# Side-chain changes in a minibinder against a TrfB repressor domain protein

Target, TrfB transcriptional repressor protein domain-containing protein: MKEVTKSVDLDHRIPLDDFERLRDAPNSRLQKKSYDIAFEILVEGKKLTAVAAAYGMTRQRVRYLRDKVYSAYLMQPPEGWTYANICAPQEMIDRFVREADEARARYWQSRKSLTIKQEPHE

Starting design, a 79-residue minibinder: SDEAIEEGKELVLQAHDTDNPEEREQSALEAIFAQENALDPEQGYELMRAVQRILNAGLSGEEVVREFERTVRRLIAAN

This is the structural model for those sequences.
């Protein structure tokens, strides 16, 4: 049994196009090795233990690098989205926030559907 | 699951208590991703935002743990 307790990490995948957009973003700050490791896990679906062996790292270190990349993915605004500072009546802001949250949920649902086709072969 | 929540509480407290920025980030991420079986990606996003706020709010360790659990349980209940 691995030291890491039950983890959802094997089910998390990133579609290839999304991964490339993340890696190639102007504000990308992670090392190339981190993206290479994360690619093998999140795009290609390899197991943490296999990638750890290939890179001569602990499973915990590989999981950490994968988690850093996946957290960056979750925080990346969808294409066409932006951030803005707005001064407006509170009720108007509340409605907009609700609509934005709903749109983000729909966006993630569509990306989850794309990753279903990349079922693990293990 | 309750086990994942208890693990997450321990990990977020470790993140709060450490001086090492890398250990802080690692523990915070582990706390968040321990919850992945219970949360979809949008909820994962919300939890990450919440943990960032919780750890940067100047709270005590007890308050950090309490706010983390409250957030996770609220997100799970929304499913």
């Amino acid at each position: 049994m691995k030291e890491v307790t039950k983890s959802v990490d094997l089910d998390h995948r990133i579609p290839l196009d999304d991964f490339e957009r993340l890696r190639d973003a102007p504000n990308s700050r992670l090392q190339k090795k981190s993206y290479d490791i994360a690619f093998e896990i999140l795009v290609e679906g390899k197991k943490l233990t296999a990638v750890a062996a290939a890179y001569g790292m602990t499973r915990q270190r590989v999981r950490y690098l994968r988690d850093k990349v996946y957290s960056a993915y979750l925080m990346q605004p969808p294409e066409g989205w932006t951030y803005a500072n707005i001064c407006a009546p509170q009720e108007m802001i509340d409605r907009f926030v609700r609509e934005a949250d709903e749109a983000r949920a729909r966006y993630w649902q569509s990306r989850k559907s794309l990753t279903i086709k990349q079922e693990p072969h293990e | 699951s309750d086990e994942a929540i208890e693990e997450g509480k321990e990990l977020v407290l470790q993140a709060h208590d450490t001086d090492n920025p890398e250990e802080r980030e690692q523990s915070a991420l582990e706390a968040i991703f321990a919850q992945e079986n219970a949360l979809d990606p949008e909820q994962g996003y919300e939890l990450m935002r919440a943990v960032q706020r919780i750890l940067n709010a100047g709270l005590s360790g007890e308050e950090v743990v309490r706010e983390f659990e409250r957030t996770v349980r609220r997100l799970i209940a929304a499913n």

The site centers on a target helix that presents charged D67 and K68 among Y64, Y70, S71, L74 and M75. It is flanked by a target loop carrying D11 and H12 and by a helical stretch carrying D101, R104 and W108. The binder meets this surface with helix 2, including L29 and F33, and helix 3, including Y45 and M48.

All structures and binding effects here are computed, and confirming them would take experiments. Each candidate is made from and compared with the current lead, the best design up to that point.

## Candidate 1: E36R

What happens when glutamate 36, late in binder helix 2, becomes arginine?

Result: Predicted affinity increases greatly. The glutamate rests against target H12. Arginine keeps that contact, reaches target Y70 and forms a salt bridge with target D11, so a positive charge probably suits this acidic loop better than a negative one. Binder F33 also moves from target S71 and L74 toward L42 and R66. E36R is carried forward in the new lead.

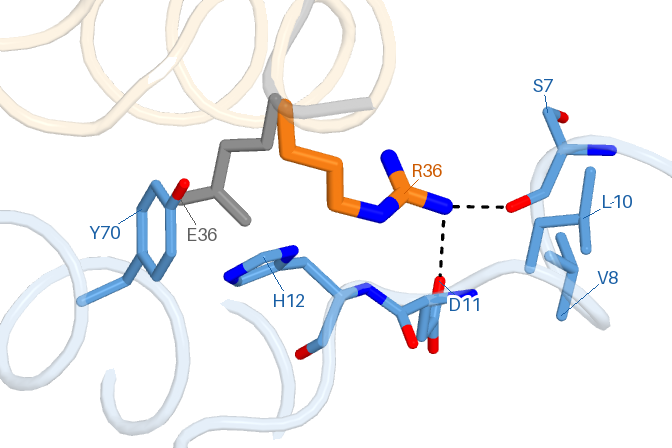
E36R near target D11, H12 and Y70, with the old binder laid onto the new pose, the old side chain gray, the new one orange and target residues blue. Throughout, dashed lines are the polar contacts of just the one model drawn; the text counts only contacts that most of the models share.

## Candidate 2: G44V and Y45Q

How do valine and glutamine fare at these neighboring positions in binder helix 3?

Result: The modelled interface deteriorates sharply. Binder Y45 lies against target L74, M75 and R104 and hydrogen-bonds to D101. Glutamine keeps the first two contacts and bonds to the backbone of target L74, but reaches neither R104 nor D101. Valine presses on target L74, which glycine only grazes. Losing the ring is a plausible cause, though the two changes are not separated.

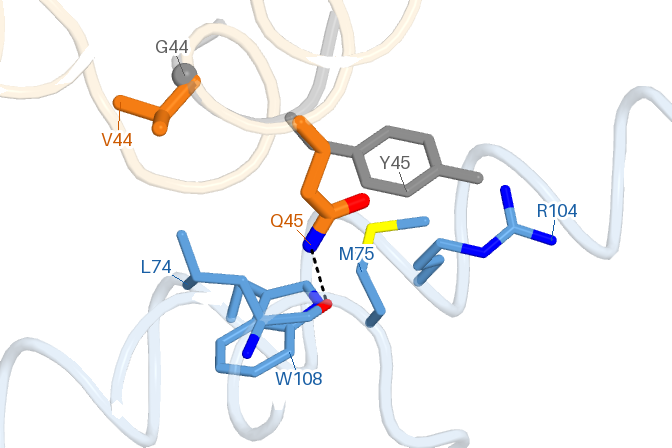
G44V and Y45Q with target L74, M75, R104 and W108.

## Candidate 3: M48E and R49I

What follows when binder helix 3 gains an acid at 48 and trades arginine for isoleucine at 49?

Result: The pair is computed to be highly unfavorable. Binder M48 sits against target S71 and M75, whereas glutamate only brushes K68 and S71. Isoleucine gives up the salt bridge from binder R49 to target D101. The pose shifts, and binder R36 leaves target H12. Both the lost ion pair and a charge placed on a largely nonpolar patch could contribute.

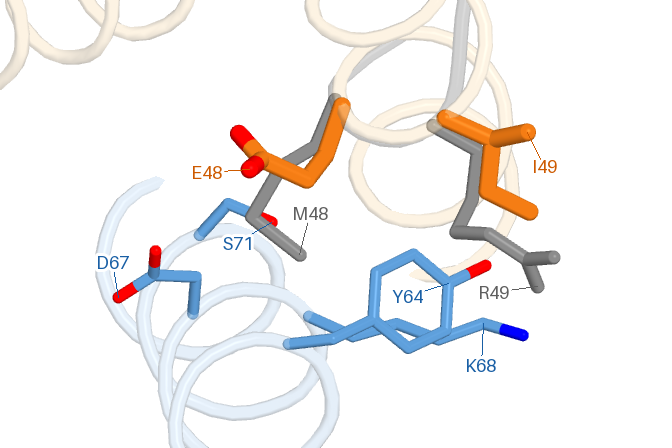
M48E and R49I with target Y64, D67, K68 and S71.

## Candidate 4: Y45A

What is the effect of alanine in place of the binder's tyrosine 45?

Result: Predicted affinity decreases steeply. The tyrosine's contacts with target L74, M75, D101 and R104 disappear, and the binder adopts a different pose, with alanine against target D67 and its backbone hydrogen-bonded to S71. This suggests that the large ring helps fix where helix 3 sits.

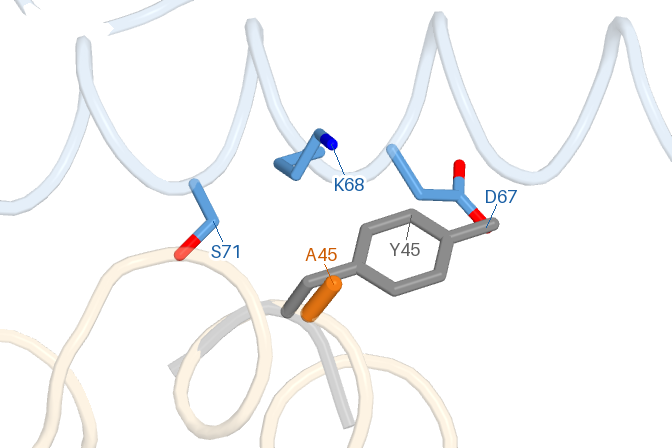
Y45A with target D67, K68 and S71, the old binder laid onto the new pose.

## Candidate 5: F33W

How does a larger aromatic ring perform at position 33 of binder helix 2?

Result: The change is expected to reduce affinity. Phenylalanine touches target L42, R66, D67 and Y70, and tryptophan keeps all but D67. The bulkier indole probably fits less neatly among these side chains.

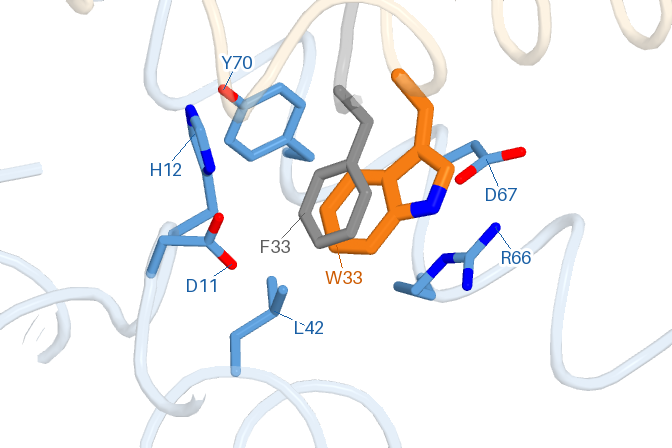
F33W among target L42, R66, D67 and Y70.

## Candidate 6: R49F

What does phenylalanine do in place of arginine 49 on binder helix 3?

Result: It is computed to be strongly unfavorable. In the current lead, the arginine forms a salt bridge with target D101, which phenylalanine cannot make. That loss may matter, as may exposing a nonpolar ring, but the variant has no reliable pose in which to check either idea.

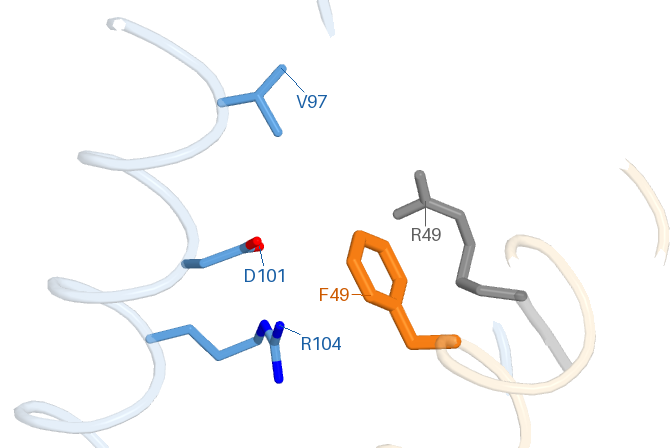
R49F near target V97, D101 and R104.

## Candidate 7: E30A and M48L

How does the binder respond to alanine at 30 in helix 2 together with leucine at 48 in helix 3?

Result: The modelled interface improves. Binder E30 forms a salt bridge with target R63 but also lies close to the negative D67. Alanine removes both interactions and only skims D67. Leucine keeps methionine's contacts with target S71 and M75, and binder E22 regains a contact with target Y64. Relief of charge repulsion may explain the gain, as may the less flexible leucine, and neither is tested alone.

Both changes join E36R in the current lead. In this design, the links from binder R36 to target D11 and from binder Y45 and R49 to target D101 are no longer steady.

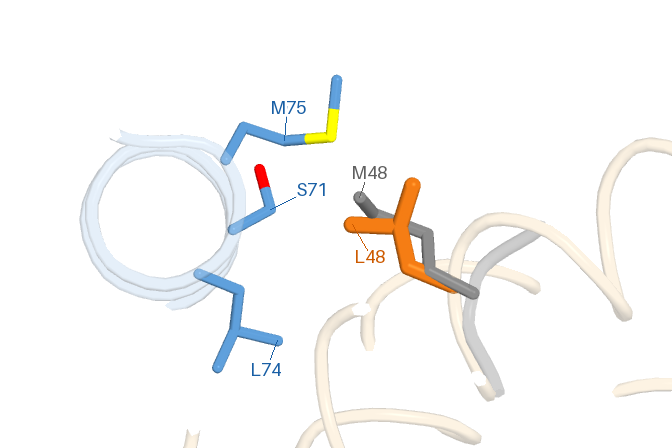
M48L beside target S71, L74 and M75.

## Candidate 8: E46Q

What comes of neutralizing glutamate 46 in binder helix 3?

Result: Predicted affinity is essentially unchanged. Although this glutamate lies near target D101 in the starting design, it has no consistent partner in the current lead, and glutamine scarcely reaches D101. There seems to be little repulsion to relieve, and the change is not kept.

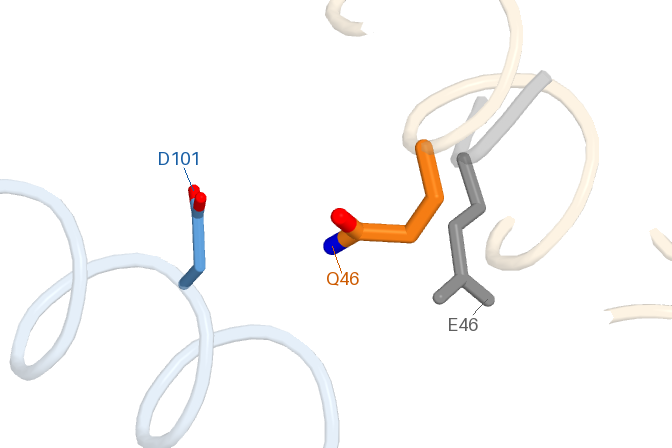
E46Q near target D101.

## Candidate 9: E25Y and L48T

What happens with tyrosine at 25 in binder helix 2 and threonine at 48 in helix 3?

Result: Together they are expected to reduce affinity greatly. In the current lead, binder E25 hydrogen-bonds to target Y64, and binder L48 covers target S71 and M75. The variant cannot be placed with confidence. Tyrosine may disrupt the hydrogen bond and the shorter, polar threonine may cover the patch poorly, but their shares are unknown.

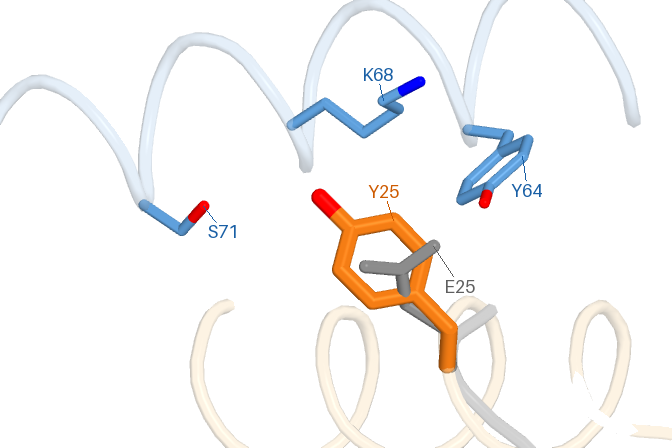
E25Y laid onto the earlier pose, with target Y64, K68 and S71.

## Candidate 10: L29E and A30L

How do glutamate at 29 and leucine at 30 fare in the middle of binder helix 2?

Result: Predicted affinity decreases sharply. Binder L29 lies across target D67 and K68, with binder A30 just reaching D67, and no dependable pose emerges once they change. Glutamate would replace nonpolar packing with a negative charge near target D67, a likely penalty, although crowding by the new leucine is also possible.

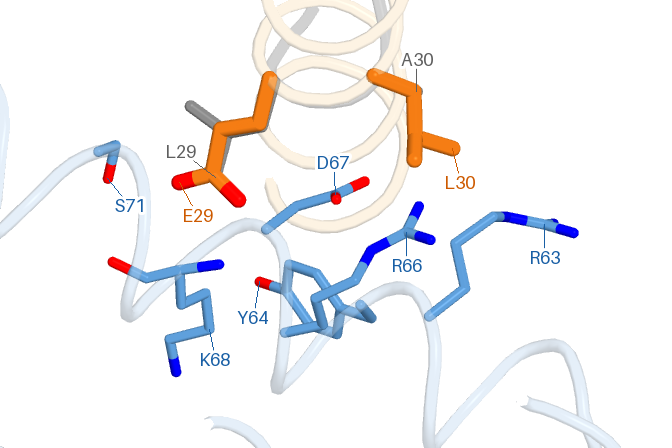
L29E and A30L laid onto the earlier pose, with target R63, Y64, D67 and K68.

## Candidate 11: Q26A

What is the effect of trimming glutamine 26 in binder helix 2 to alanine?

Result: The change is computed to be roughly neutral. Alanine loses a hydrogen bond to target Q60 but still touches Y64, while binder E42 gains a salt bridge with target R104 and a hydrogen bond to W108. The lost bond may be worth little, or the gains may offset it. The current lead keeps Q26.

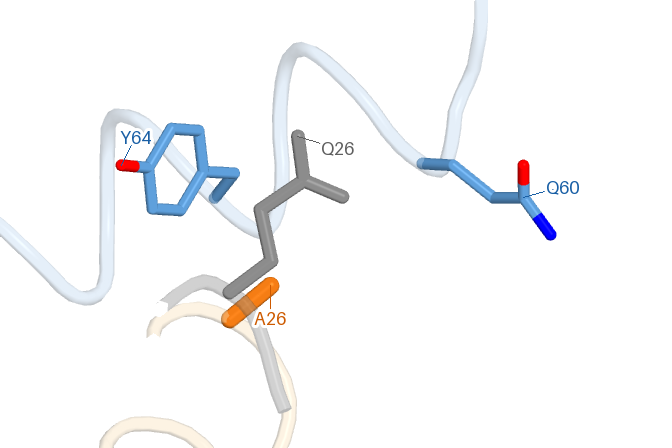
Q26A beside target Q60 and Y64.

## Candidate 12: E25I and F33Q

What follows when binder helix 2 takes a nonpolar residue at 25 and a polar one at 33?

Result: The combination is computed to be very unfavorable. Isoleucine cannot reproduce the hydrogen bond from binder E25 to target Y64, and glutamine lacks the ring that binder F33 sets among target L42, R66, D67 and Y70. Either loss could be responsible, and the variant's pose is too uncertain to show new contacts.

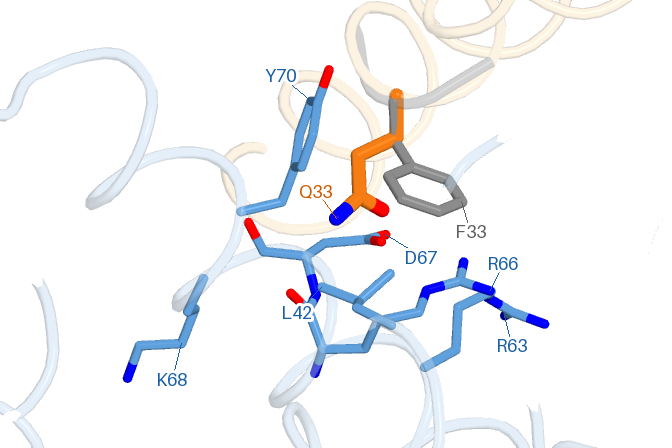
F33Q laid onto the earlier pose, with target L42, R66, D67 and Y70.

## Candidate 13: Y45D

How does aspartate compare with tyrosine at binder position 45?

Result: The modelled interface deteriorates severely. Aspartate forms a salt bridge with target R104 and still touches L74, but loses the ring's packing against M75 and R104. Binder E22 also leaves target Y64. An ion pair apparently cannot replace broad aromatic contact here, in keeping with the alanine and glutamine variants.

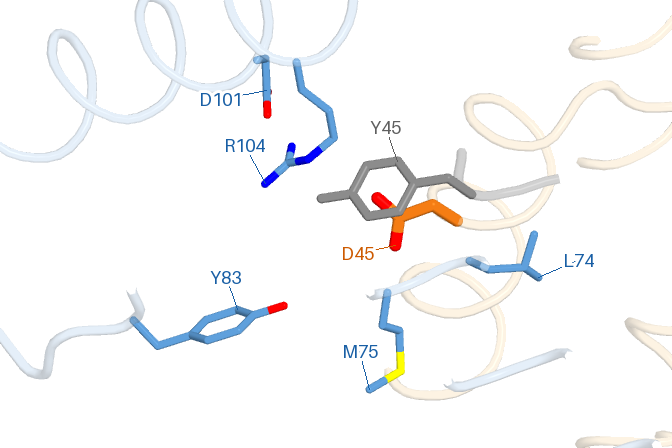
Y45D with target L74, M75, D101 and R104.

## Candidate 14: R36Y and G44E

What do tyrosine at 36 in binder helix 2 and glutamate at 44 in helix 3 do together?

Result: Predicted affinity decreases. Tyrosine keeps arginine's contact with target H12, trades Y70 for D11 and makes a backbone hydrogen bond with target K117. Glutamate, where glycine hardly met the target, touches L74, hydrogen-bonds to Y70 and pairs with K117. However, the pose shifts: binder F33 slides from target L42 and R66 toward S71 and L74, and binder P41 leaves target Y73. That displacement may outweigh the new contacts.

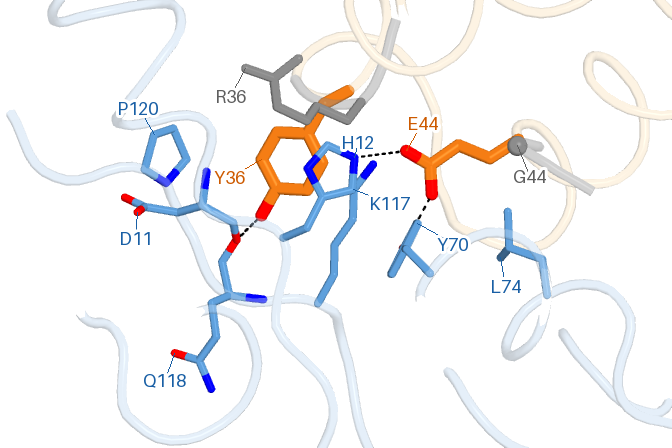
R36Y and G44E with target D11, H12, Y70, L74 and K117.

## Candidate 15: F33D

What happens when the binder's phenylalanine 33 becomes aspartate?

Result: This is expected to reduce affinity drastically. The ring's contacts with target L42, R66, D67 and Y70 give way to no trustworthy pose at all. A short acid would probably leave this space unfilled and repel target D67, even with the positive R66 nearby.

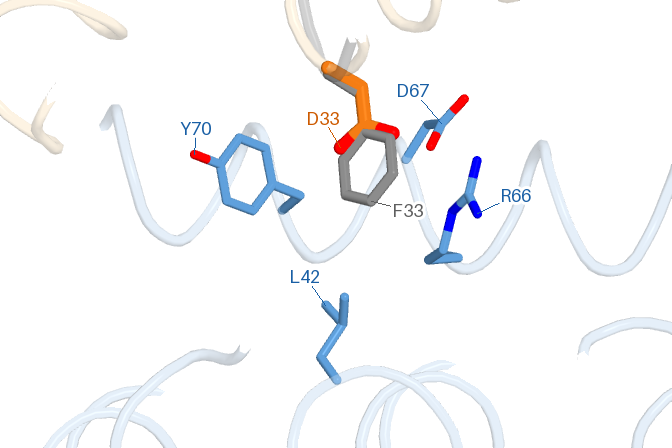
F33D laid onto the earlier pose, with target L42, R66, D67 and Y70.

## Candidate 16: E42I and G44L

How does binder helix 3 fare with branched nonpolar residues at 42 and 44?

Result: The pair is computed to be unfavorable. Isoleucine extends glutamate's contact with target W108 to A105 and Q109, and leucine settles against target Y70 and L74. Meanwhile, binder R36 loses target H12 and Y70. Leucine may be competing with the arginine for space at Y70, though isoleucine cannot be ruled out as a cause.

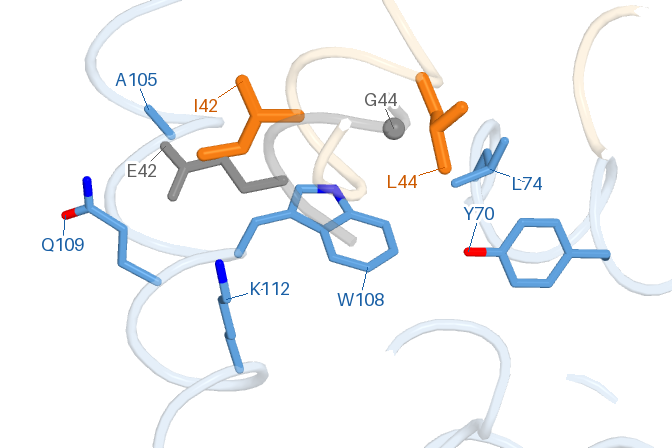
E42I and G44L with target Y70, L74, A105, W108 and Q109.

## Candidate 17: I32Y and R36Q

What is the effect of tyrosine at 32 and glutamine at 36, a turn apart on binder helix 2?

Result: The modelled interface deteriorates greatly. Tyrosine leans on target L74, which isoleucine only grazes. Glutamine hydrogen-bonds to target H12 but lacks arginine's charge and its reach to Y70. Binder F33 loses target L42, and binder P41 loses target Y73. Given the earlier effect of E36R, removing the arginine is a plausible cause, but the tyrosine may contribute.

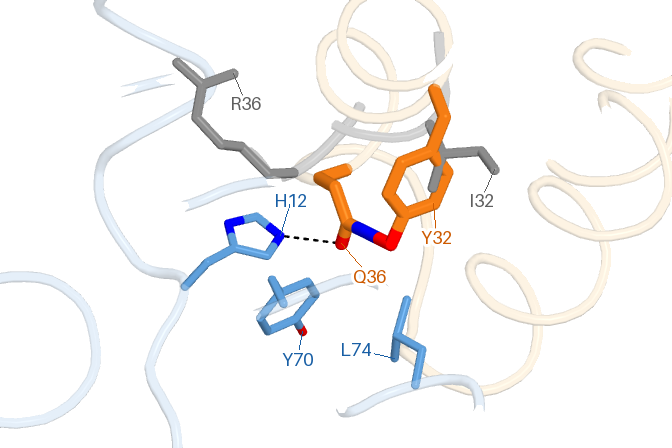
I32Y and R36Q with target H12, Y70 and L74.

## Candidate 18: A30S and R49L

What comes of serine at 30 in binder helix 2 and leucine at 49 in helix 3?

Result: Predicted affinity decreases. Serine turns alanine's glancing contact with target D67 into a hydrogen bond, and at binder position 49 neither arginine nor leucine has a steady target partner. The contacts do not explain this outcome.

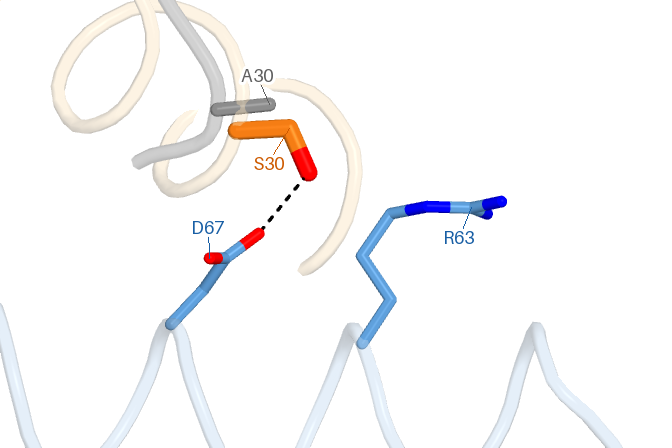
A30S near target R63 and D67.

## Candidate 19: L29H and P41W

How do histidine at 29 in binder helix 2 and tryptophan at 41, near the start of helix 3, perform?

Result: They are expected to reduce affinity. Histidine keeps leucine's contacts with target D67 and K68 and adds a hydrogen bond to S71. Where proline touches only target Y73, tryptophan also bonds to its backbone and reaches L74, Y107 and W108. Binder R36 gains target L10, while binder E22 loses target Y64. These mostly added contacts do not account for the decline, which might reflect burying a polar ring or losing a proline suited to starting a helix.

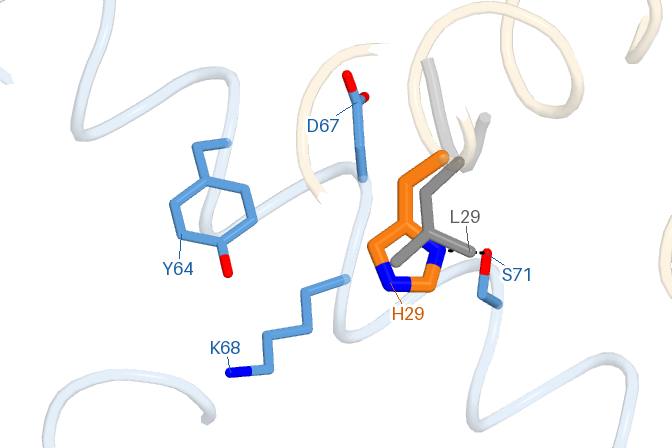
L29H with target Y64, D67, K68 and S71.

## The overall lead

The best design is candidate 7, which carries E30A, E36R and M48L. Its predicted affinity is far higher than that of the starting design, and its interface is modelled with confidence.

Final sequence: SDEAIEEGKELVLQAHDTDNPEEREQSALAAIFAQRNALDPEQGYELLRAVQRILNAGLSGEEVVREFERTVRRLIAAN

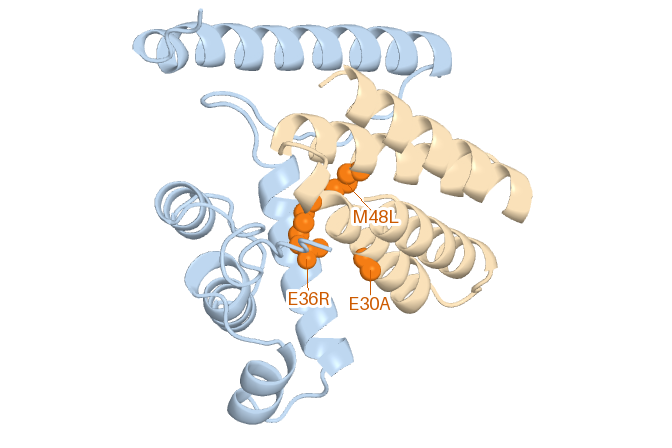
The whole final complex, with the target pale blue, the binder pale orange and the side chains changed by E30A, E36R and M48L as orange spheres.

## What this target wants from a binder

The predictions favor two aromatic anchors. Binder F33 fits among target L42, R66, D67 and Y70, where tryptophan does less well and aspartate far less well. Binder Y45 spans target L74, M75 and R104, and every smaller replacement tried fares much worse. At binder position 36 they favor arginine, long and positive, against target H12 and Y70 and near the acidic D11.

Around these positions, the favored design places leucine at 29 against target D67 and K68, leucine at 48 against target S71 and M75, and a small, uncharged alanine at 30. It also keeps binder E25 hydrogen-bonded to target Y64 and glycine at 44. These preferences are less certain because they rest on paired changes. Binder R49 appears worth keeping despite having no steady contact in the final complex, since every candidate that replaces it does worse. Binder positions 26 and 46 tolerate alanine and glutamine, respectively.

The predictions argue against acids facing target D67 or the patch around target M75. They also discourage added bulk that displaces binder F33 or R36, even when it brings new contacts of its own.